The target is a DUF596 domain-containing protein from Enterobacterales, possibly just one domain of it.

Target sequence: MLTNEEYKEITGAAELQALDSLWAYSIPDNRSPENFSFSERKEVFFYLLEKLLQEGRIRLAKNGVFLEGKLKEQVEMLRSRFPKNEIEMNDGAWFFYDRCPGGAVWFLPGRPPEWT

Starting nanobody (both chains are numbered sequentially, without an antibody numbering scheme): QVQLVESGGGLVQAGGSLRLSCAASGFTNTIAAMAWYRQAPGKEREWVAAINPLSGDTRYADSVKGRFTISRDNAKNTVYLQMNSLKPEDTAVYYCNVWEIDEYVEIYQYWGQGTQVTVSA

Structure prediction before any mutation:
């Protein structure tokens, strides 16, 4: 699991970017890519996503429409459709496919929502 | 009923300090952000500072970095803006802004009535 400092660093780097960037940063500092499984990275990604949603920093949207349902239901929709391996993830391109149920919209005080 | 009560404004000489407070009550969901904005005569309202009450992370507009500090007292559900080294350019009505997030990840914003800060030369 991530420390609070790791969470802040990763989400700060991913801020205002699409979810493929959050996926790219979902690797713990002390692990080599060779020794970090797709499944482990997926769990880091969903940990980050859920916290960002809980904190109101992002909402999920598709084709200009915010996803409906409770936070946990939106997360489960994305989880149930998530790629099974790196081939399906296609180096992050999957987040832009129709199969992905939602992309990030960032909400920061002092600026309008940022659609990605 | 959501209420935001601002206080601490007033007249101060350049170089002086003021501390603004905003007491927040009546929220039934998570407070996701607390912020200060200001509006000088003839200007658009501008963002000054924000705090994430969950993480404690703070952000500042460039014009106030190093002089202003935003903080929160969780026990009192109150946000503060400590304003040091005040300049005549800081003269404005200061507004408290609070973001509430519900279980559907919907964000609702609330605004205080404003408190006047006047910095004389």
């Amino acid at each position: 699991m991530l420390t609070n400092e790791e969470y802040k660093e990763i989400t700060g780097a991913a801020e205002l970017q699409a979810l493929d960037s959050l996926w790219a940063y979902s690797i713990p500092d002390n692990r080599s890519p060779e020794n970090f499984s797709f499944s482990e990275r997926k769990e880091v990604f969903f940990y980050l996503l859920e916290k960002l949603l809980q904190e109101g920093r992002i909402r999920l949207a598709k084709n200009g429409v915010f996803l409906e349902g409770k936070l946990k239901e939106q997360v489960e929709m994305l989880r149930s459709r998530f790629p099974k391996n790196e081939i399906e993830m296609n180096d992050g391109a999957w987040f832009f496919y129709d199969r992905c149920p939602g992309g990030a919209v960032w909400f920061l005080p002092g600026r309008p929502p940022e659609w990605t | 009923q959501v209420q935001l009560v601002e206080s601490g404004g007033g007249l101060v000489q350049a170089g002086g300090s003021l501390r603004l407070s905003c007491a927040a009550s009546g929220f039934t969901n998570t407070i996701a952000a607390m912020a200060w904005y200001r509006q000088a005569p003839g200007k658009e309202r501008e963002w000054v500072a924000a705090i994430n009450p969950l993480s404690g992370d703070t952000r500042y507009a460039d014009s106030v970095k190093g002089r202003f500090t935003i903080s929160r007292d969780n026990a009192k559900n109150t946000v503060y803006l400590q304003m040091n080294s005040l300049k005549p350019e800081d003269t404005a009505v200061y507004y408290c802004n609070v973001w509430e997030i519900d279980e559907y990840v919907e964000i609702y914003q609330y605004w205080g009535q404003g408190t006047q800060v006047t910095v004389s030369a």

Nothing was measured in the lab: every structure here was computed, and every effect was judged from a prediction of the interface.

## Trial 1: L54I

The substitution L54I, in the binder's CDR2, gave a predicted binder about as good as the starting design. Leucine had packed against the target's E55, and isoleucine did the same. The two side chains are equal in size and differ in where they branch, a distinction this contact seemed to ignore. The starting sequence remained the working design.

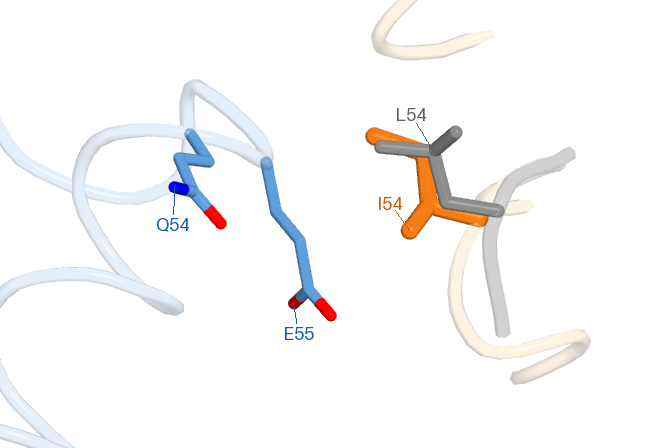
L54I beside target Q54 and E55, with the old side chain in gray, the new one in orange and target residues in blue. In every panel, a dashed line is a polar contact in that particular model; the text goes by what most predictions agree on, which may be fewer bonds.

## Trial 2: I107E

With I107E in CDR3, the nanobody was a much poorer predicted binder. The isoleucine had rested against target G56 and F107. The glutamate variant could not be placed reliably on the target, so it offered no new contacts to read. A glycine and a phenyl ring offer little to a carboxylate, and this site probably needs a nonpolar side chain. I107 was retained.

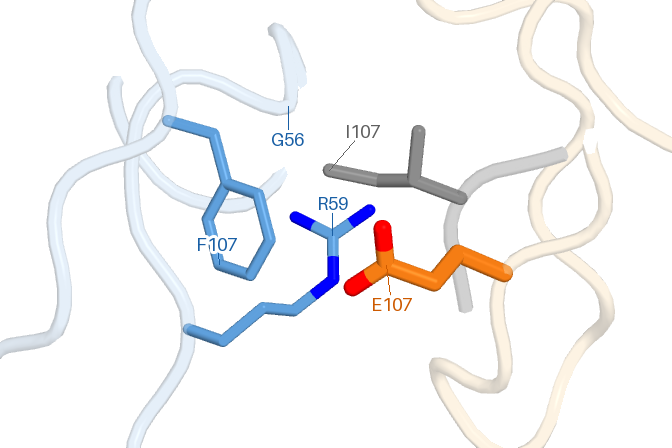
I107E with target G56, R59 and F107.

## Trial 3: A32T

A32T, in CDR1, made a better predicted binder. Alanine had only grazed target E55 and G56, whereas threonine packed against both, suggesting that the extra bulk filled a small gap.

Other contacts shifted too. Binder S55 gained a backbone hydrogen bond to target K8, and binder R59 settled against target L108 and away from the like-charged target R57. Binder Y37 lost its packing on target G110. This variant became the working design.

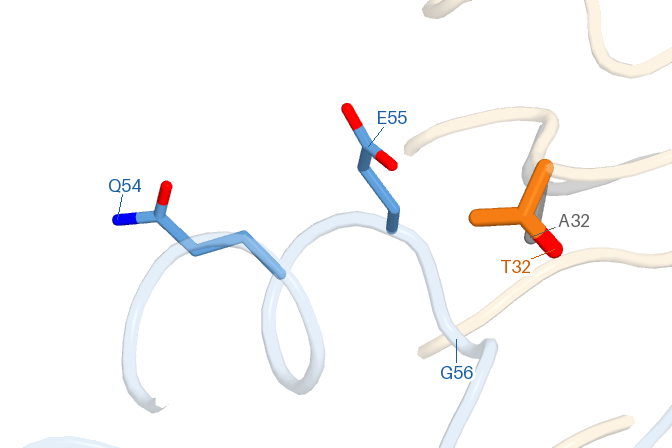
A32T near target Q54, E55 and G56.

## Trial 4: Y104S and E106W

Two CDR3 substitutions, Y104S and E106W, together produced a poorer predicted binder. Tyrosine had lain against target G69 and K70, and serine replaced that packing with a hydrogen bond to the G69 backbone. At binder position 106, glutamate had hardly reached target R59, while tryptophan packed on both R59 and F66. The new contacts may not have repaid the loss of the tyrosine ring, but the two effects could not be separated. Neither change was kept.

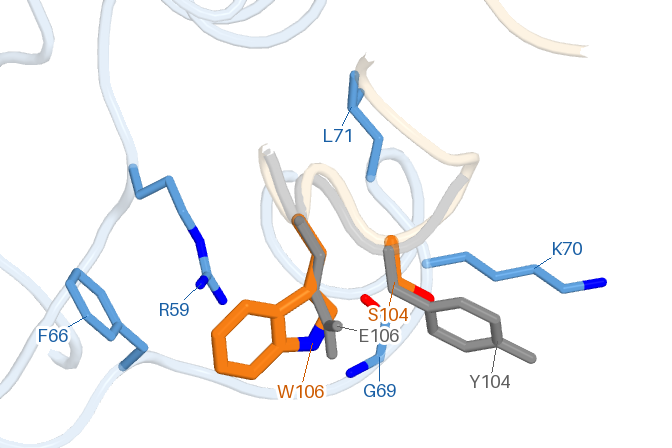
Y104S and E106W among target R59, F66, G69, K70 and L71.

## Trial 5: A50V and V105N

Combining A50V in CDR2 with V105N in CDR3 yielded a far poorer predicted binder. Valine at position 50 sat against target P109, as alanine had. Asparagine at 105 preserved the backbone hydrogen bond to target R59 and the contact with L71, and added packing on R59 and a hydrogen bond to the L53 backbone. Elsewhere, binder Y37 regained its packing on target G110, and binder S55 lost its bond to target K8.

These contacts do not explain the drop. A polar amide among leucines could be costly, as could crowding at the proline. Both substitutions were discarded.

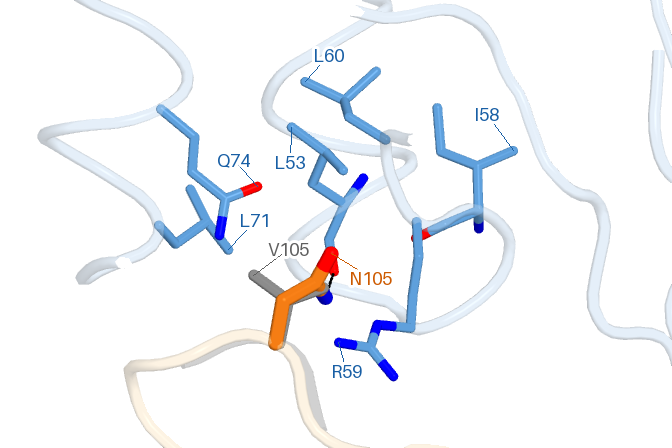
V105N surrounded by target L53, I58, R59, L60, L71 and Q74.

## Trial 6: W99F and Y104K

The variant carrying W99F and Y104K, both in CDR3, was a much poorer predicted binder. Tryptophan had spanned target F107, L108 and P109, and tyrosine had covered target G69 and K70. No dependable model of the new complex emerged. Phenylalanine offers less surface than tryptophan, and lysine could bring a positive charge near K70, so either might have contributed. The working design stayed as it was.

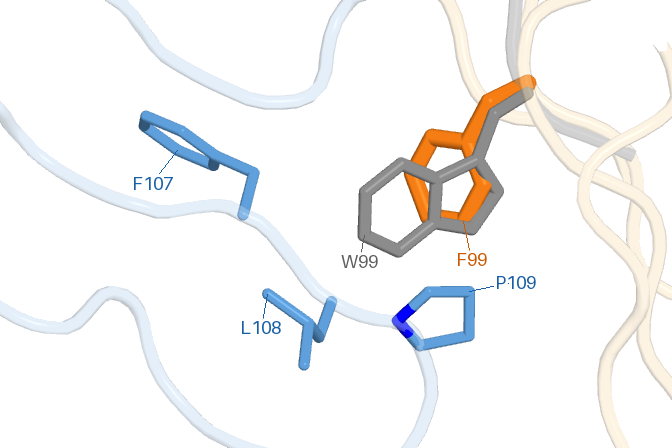
W99F with target F107, L108 and P109, the variant laid onto the earlier design's pose.

## Trial 7: L54I

L54I, now on the design containing T32, gave neither a better nor a poorer predicted binder. Isoleucine again took over leucine's contact with target E55. Although binder T32 touched that same glutamate, its presence created no evident preference between the two. Leucine stayed.

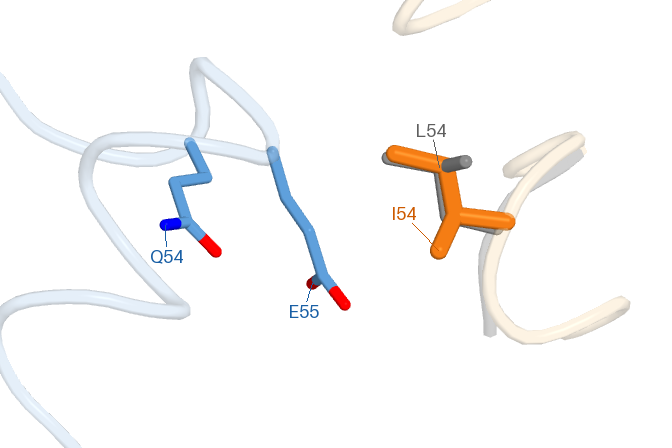
L54I next to target Q54 and E55.

## Trial 8: A35F and Y104F

A far poorer predicted binder resulted from A35F in CDR1 together with Y104F in CDR3. Phenylalanine at 35 pressed against target P109, which alanine had only brushed. At 104, the ring still packed on target G69 and K70 without its hydroxyl.

The contacts gained in trial 3 partly unravelled: binder T32 left target G56, binder S55 lost its bond to target K8, and binder R59 moved off target L108 and back near R57. Binder Y37 recovered its packing on target G110. A bulky ring at 35 may have nudged the binder out of position, though a role for the missing hydroxyl cannot be excluded. The pair was set aside.

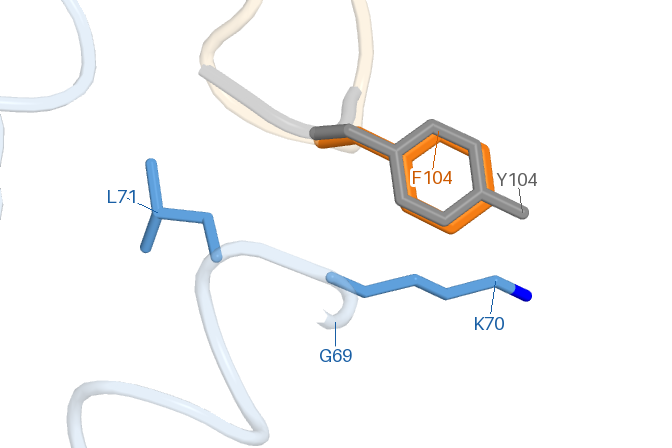
Y104F against target G69, K70 and L71.

## Trial 9: E106R

Reversing a CDR3 charge with E106R gave a better predicted binder. Both side chains made only marginal contact with target R59, and the one change elsewhere was the loss of binder S55's hydrogen bond to target K8. The contacts leave the gain unexplained, and simple charge pairing would have favored glutamate near an arginine. An effect on the loop's own shape is one possibility. R106 joined T32 in the working design.

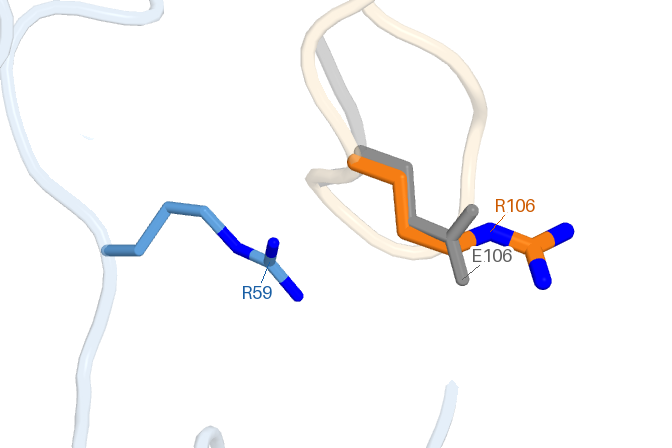
E106R near target R59.

## Trial 10: L54I

Applied to the design with T32 and R106, L54I left the nanobody an essentially equivalent predicted binder. Either side chain packed on target E55. The same result in three backgrounds suggests that the two isomers are interchangeable here. L54 was retained.

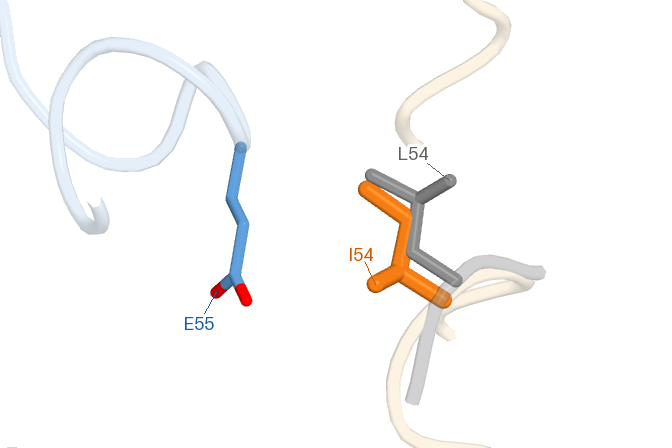
L54I alongside target E55.

## Trial 11: W99Y

W99Y turned the working design into a much poorer predicted binder. Where the CDR3 tryptophan had covered target F107, L108 and P109, tyrosine only skimmed the last two. Binder R59 also moved close to the like-charged target R57. Being aromatic was apparently not enough, and the broad double ring of tryptophan seems to suit this nonpolar stretch. That fits the phenylalanine variant in trial 6, although a second substitution clouded that result. W99 was kept.

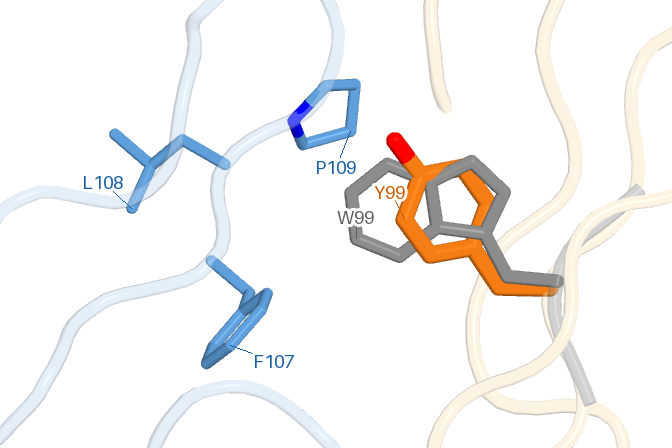
W99Y facing target F107, L108 and P109.

## Trial 12: I107Y

The CDR3 substitution I107Y also gave a far poorer predicted binder. Tyrosine kept the contacts that isoleucine now made with target G56, R59 and F107, and added hydrogen bonds to the backbone of G56 and I58. However, binder W99 lost its packing on target F107 and L108, and binder D57 lost its salt bridge to target K8.

The larger side chain seems to have made its bonds at the expense of contacts elsewhere. Taken with I107E, this points to a site that prefers a compact, nonpolar residue. Isoleucine remained.

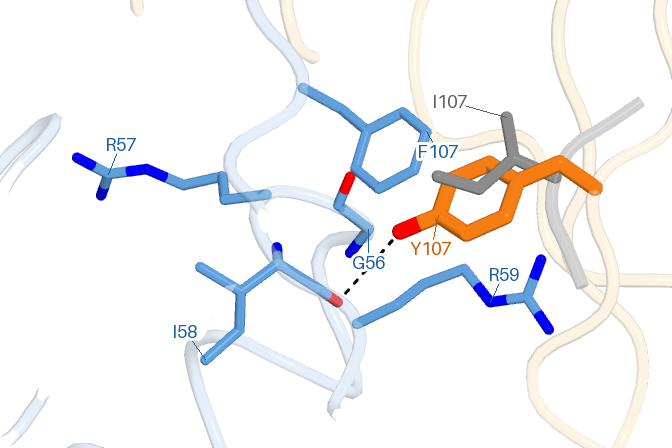
I107Y among target G56, R57, I58, R59 and F107.

## Trial 13: R59A

Shortening the binder's CDR2 arginine with R59A made a much poorer predicted binder. In the working design the arginine packed on target L108, while alanine had no consistent contact with the target. Arginine offers a long hydrocarbon stem and a flat charged tip, and a methyl group presumably could not reach far enough to replace either. The change was rejected.

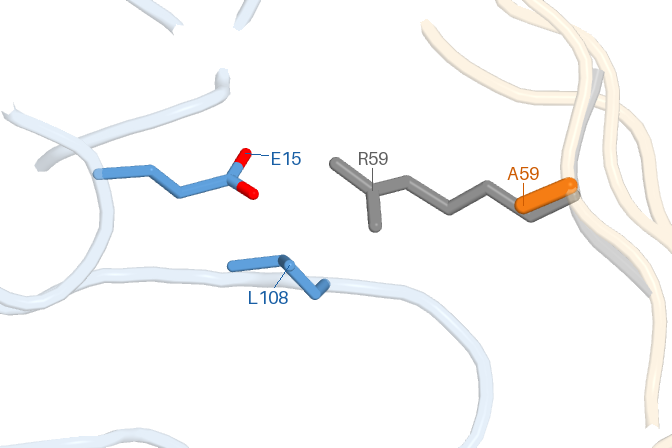
Binder R59A with target E15 and L108.

## Trial 14: R59K

With R59K at the same binder position, the design was again a far poorer predicted binder. Lysine formed a salt bridge with target E15 but gave up the packing on L108. Positive charge alone therefore did not seem sufficient. The alanine and lysine results together suggest that arginine's particular reach and shape matter, and it stayed in the working design.

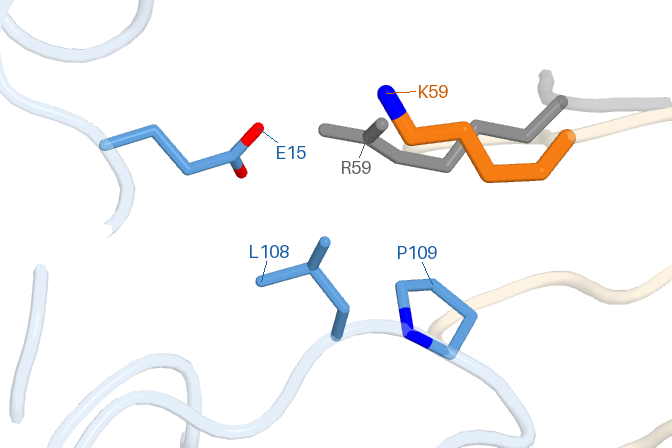
Binder R59K near target E15, L108 and P109.

## Trial 15: W99T

W99T, in CDR3, led to a poorer predicted binder. Threonine made no lasting contact with the target, abandoning tryptophan's hold on F107, L108 and P109. The surroundings adjusted: binder R59 packed on target P109 and approached R57, binder I101 packed on target Q54, and binder V105 left target L53.

The setback was smaller than with tyrosine, perhaps because of these adjustments, so the penalty did not simply follow side-chain size. No replacement had matched tryptophan, which was retained.

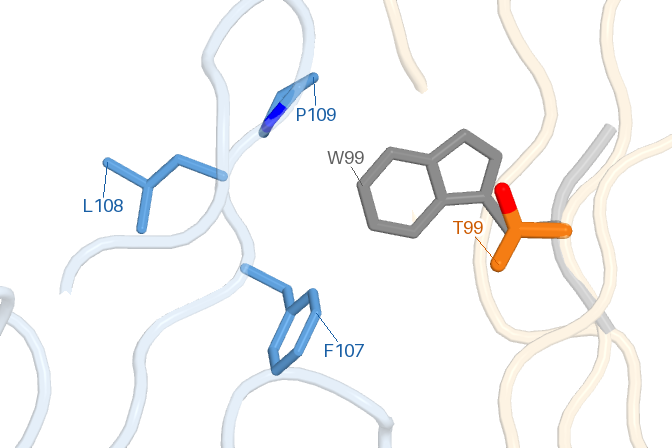
W99T opposite target F107, L108 and P109.

## Trial 16: R106G

Removing a CDR3 side chain with R106G produced a much poorer predicted binder. Glycine, like arginine, had little contact with target R59, but the neighboring binder V105 lost its packing on target L53 and L71. Glycine allows the backbone far more freedom and may have loosened the loop that positions V105. A residue can thus matter while hardly touching the target. R106 was kept.

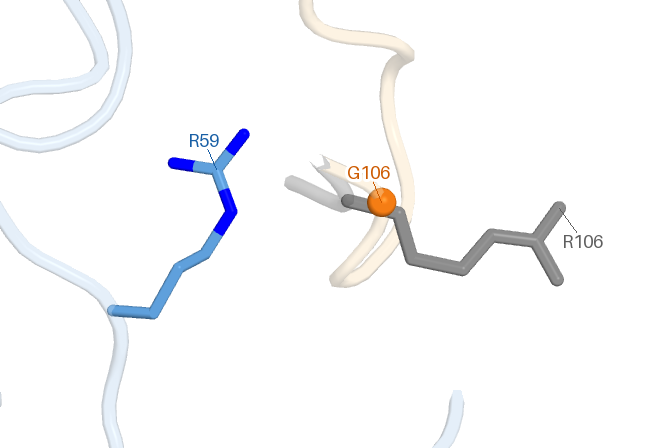
R106G beside target R59.

## Trial 17: A35I

After A35I in CDR1, the nanobody was about as good a predicted binder as before. Isoleucine turned alanine's glancing contact with target P109 into packing, while binder R59 came close to target R57. The position apparently had room for a branched aliphatic residue, but the added contact brought no net benefit. The working design kept A35.

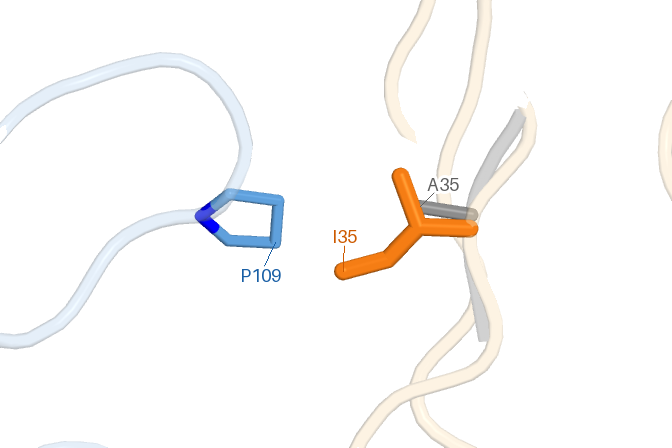
A35I against target P109.

## Trial 18: A33I and I101L

A33I in CDR1 and I101L in CDR3 together made a better predicted binder. Position 33 stayed at the fringe of target P109 with either side chain. Isoleucine at 101 had only brushed target L53, Q54 and G56, whereas leucine packed on Q54 and G56. Binder R59 also lay near target R57, so that proximity did not rule out a gain.

Leucine branches farther from the backbone, which may have improved the fit, but neither substitution was tested alone. Both entered the working design.

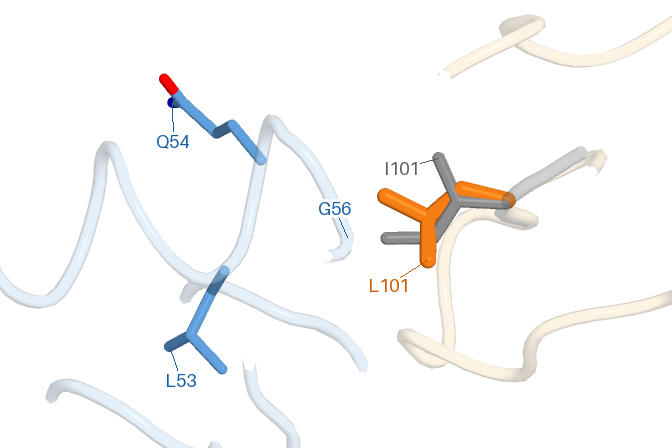
I101L with target L53, Q54 and G56.

## The resulting design

The best design overall carried A32T, A33I, I101L and E106R. It was a far better predicted binder than the starting nanobody, with a confidently modelled interface.

Final sequence: QVQLVESGGGLVQAGGSLRLSCAASGFTNTITIMAWYRQAPGKEREWVAAINPLSGDTRYADSVKGRFTISRDNAKNTVYLQMNSLKPEDTAVYYCNVWELDEYVRIYQYWGQGTQVTVSA

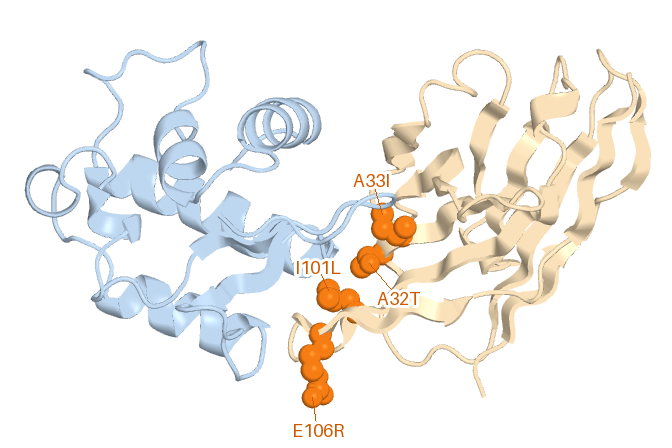
The whole final complex, with the target in pale blue, the binder in pale orange and side chains that differ from the start as orange spheres.

## What this target wants from a binder

The predictions favor close packing on the target loop from F107 to G110. Binder W99 supplied a broad ring there, with A50 and the framework residues Y37 and W47 alongside. At binder position 107 they favor a compact hydrophobe, isoleucine, against target G56, R59 and F107.

Around target Q54 to G56, modest side chains were favored: threonine at binder position 32, leucine or isoleucine at 54, and leucine at 101, the last tested only together with I33. Binder E103, Y104 and V105 covered target L53 and G69 to L71, combining packing with backbone hydrogen bonds. Y104 and V105 look worth keeping, though they were changed only in double substitutions.

The predictions also favor arginine at binder positions 59 and 106. In the final model, binder R59 formed a salt bridge with target E15, as binder D57 did with target K8, while R106 seemed to act indirectly.

They argue against smaller residues at binder position 99, glutamate or tyrosine at 107, alanine or lysine at 59, and glycine at 106. A new hydrogen bond or salt bridge was no assurance of better predicted binding, especially when established packing was lost.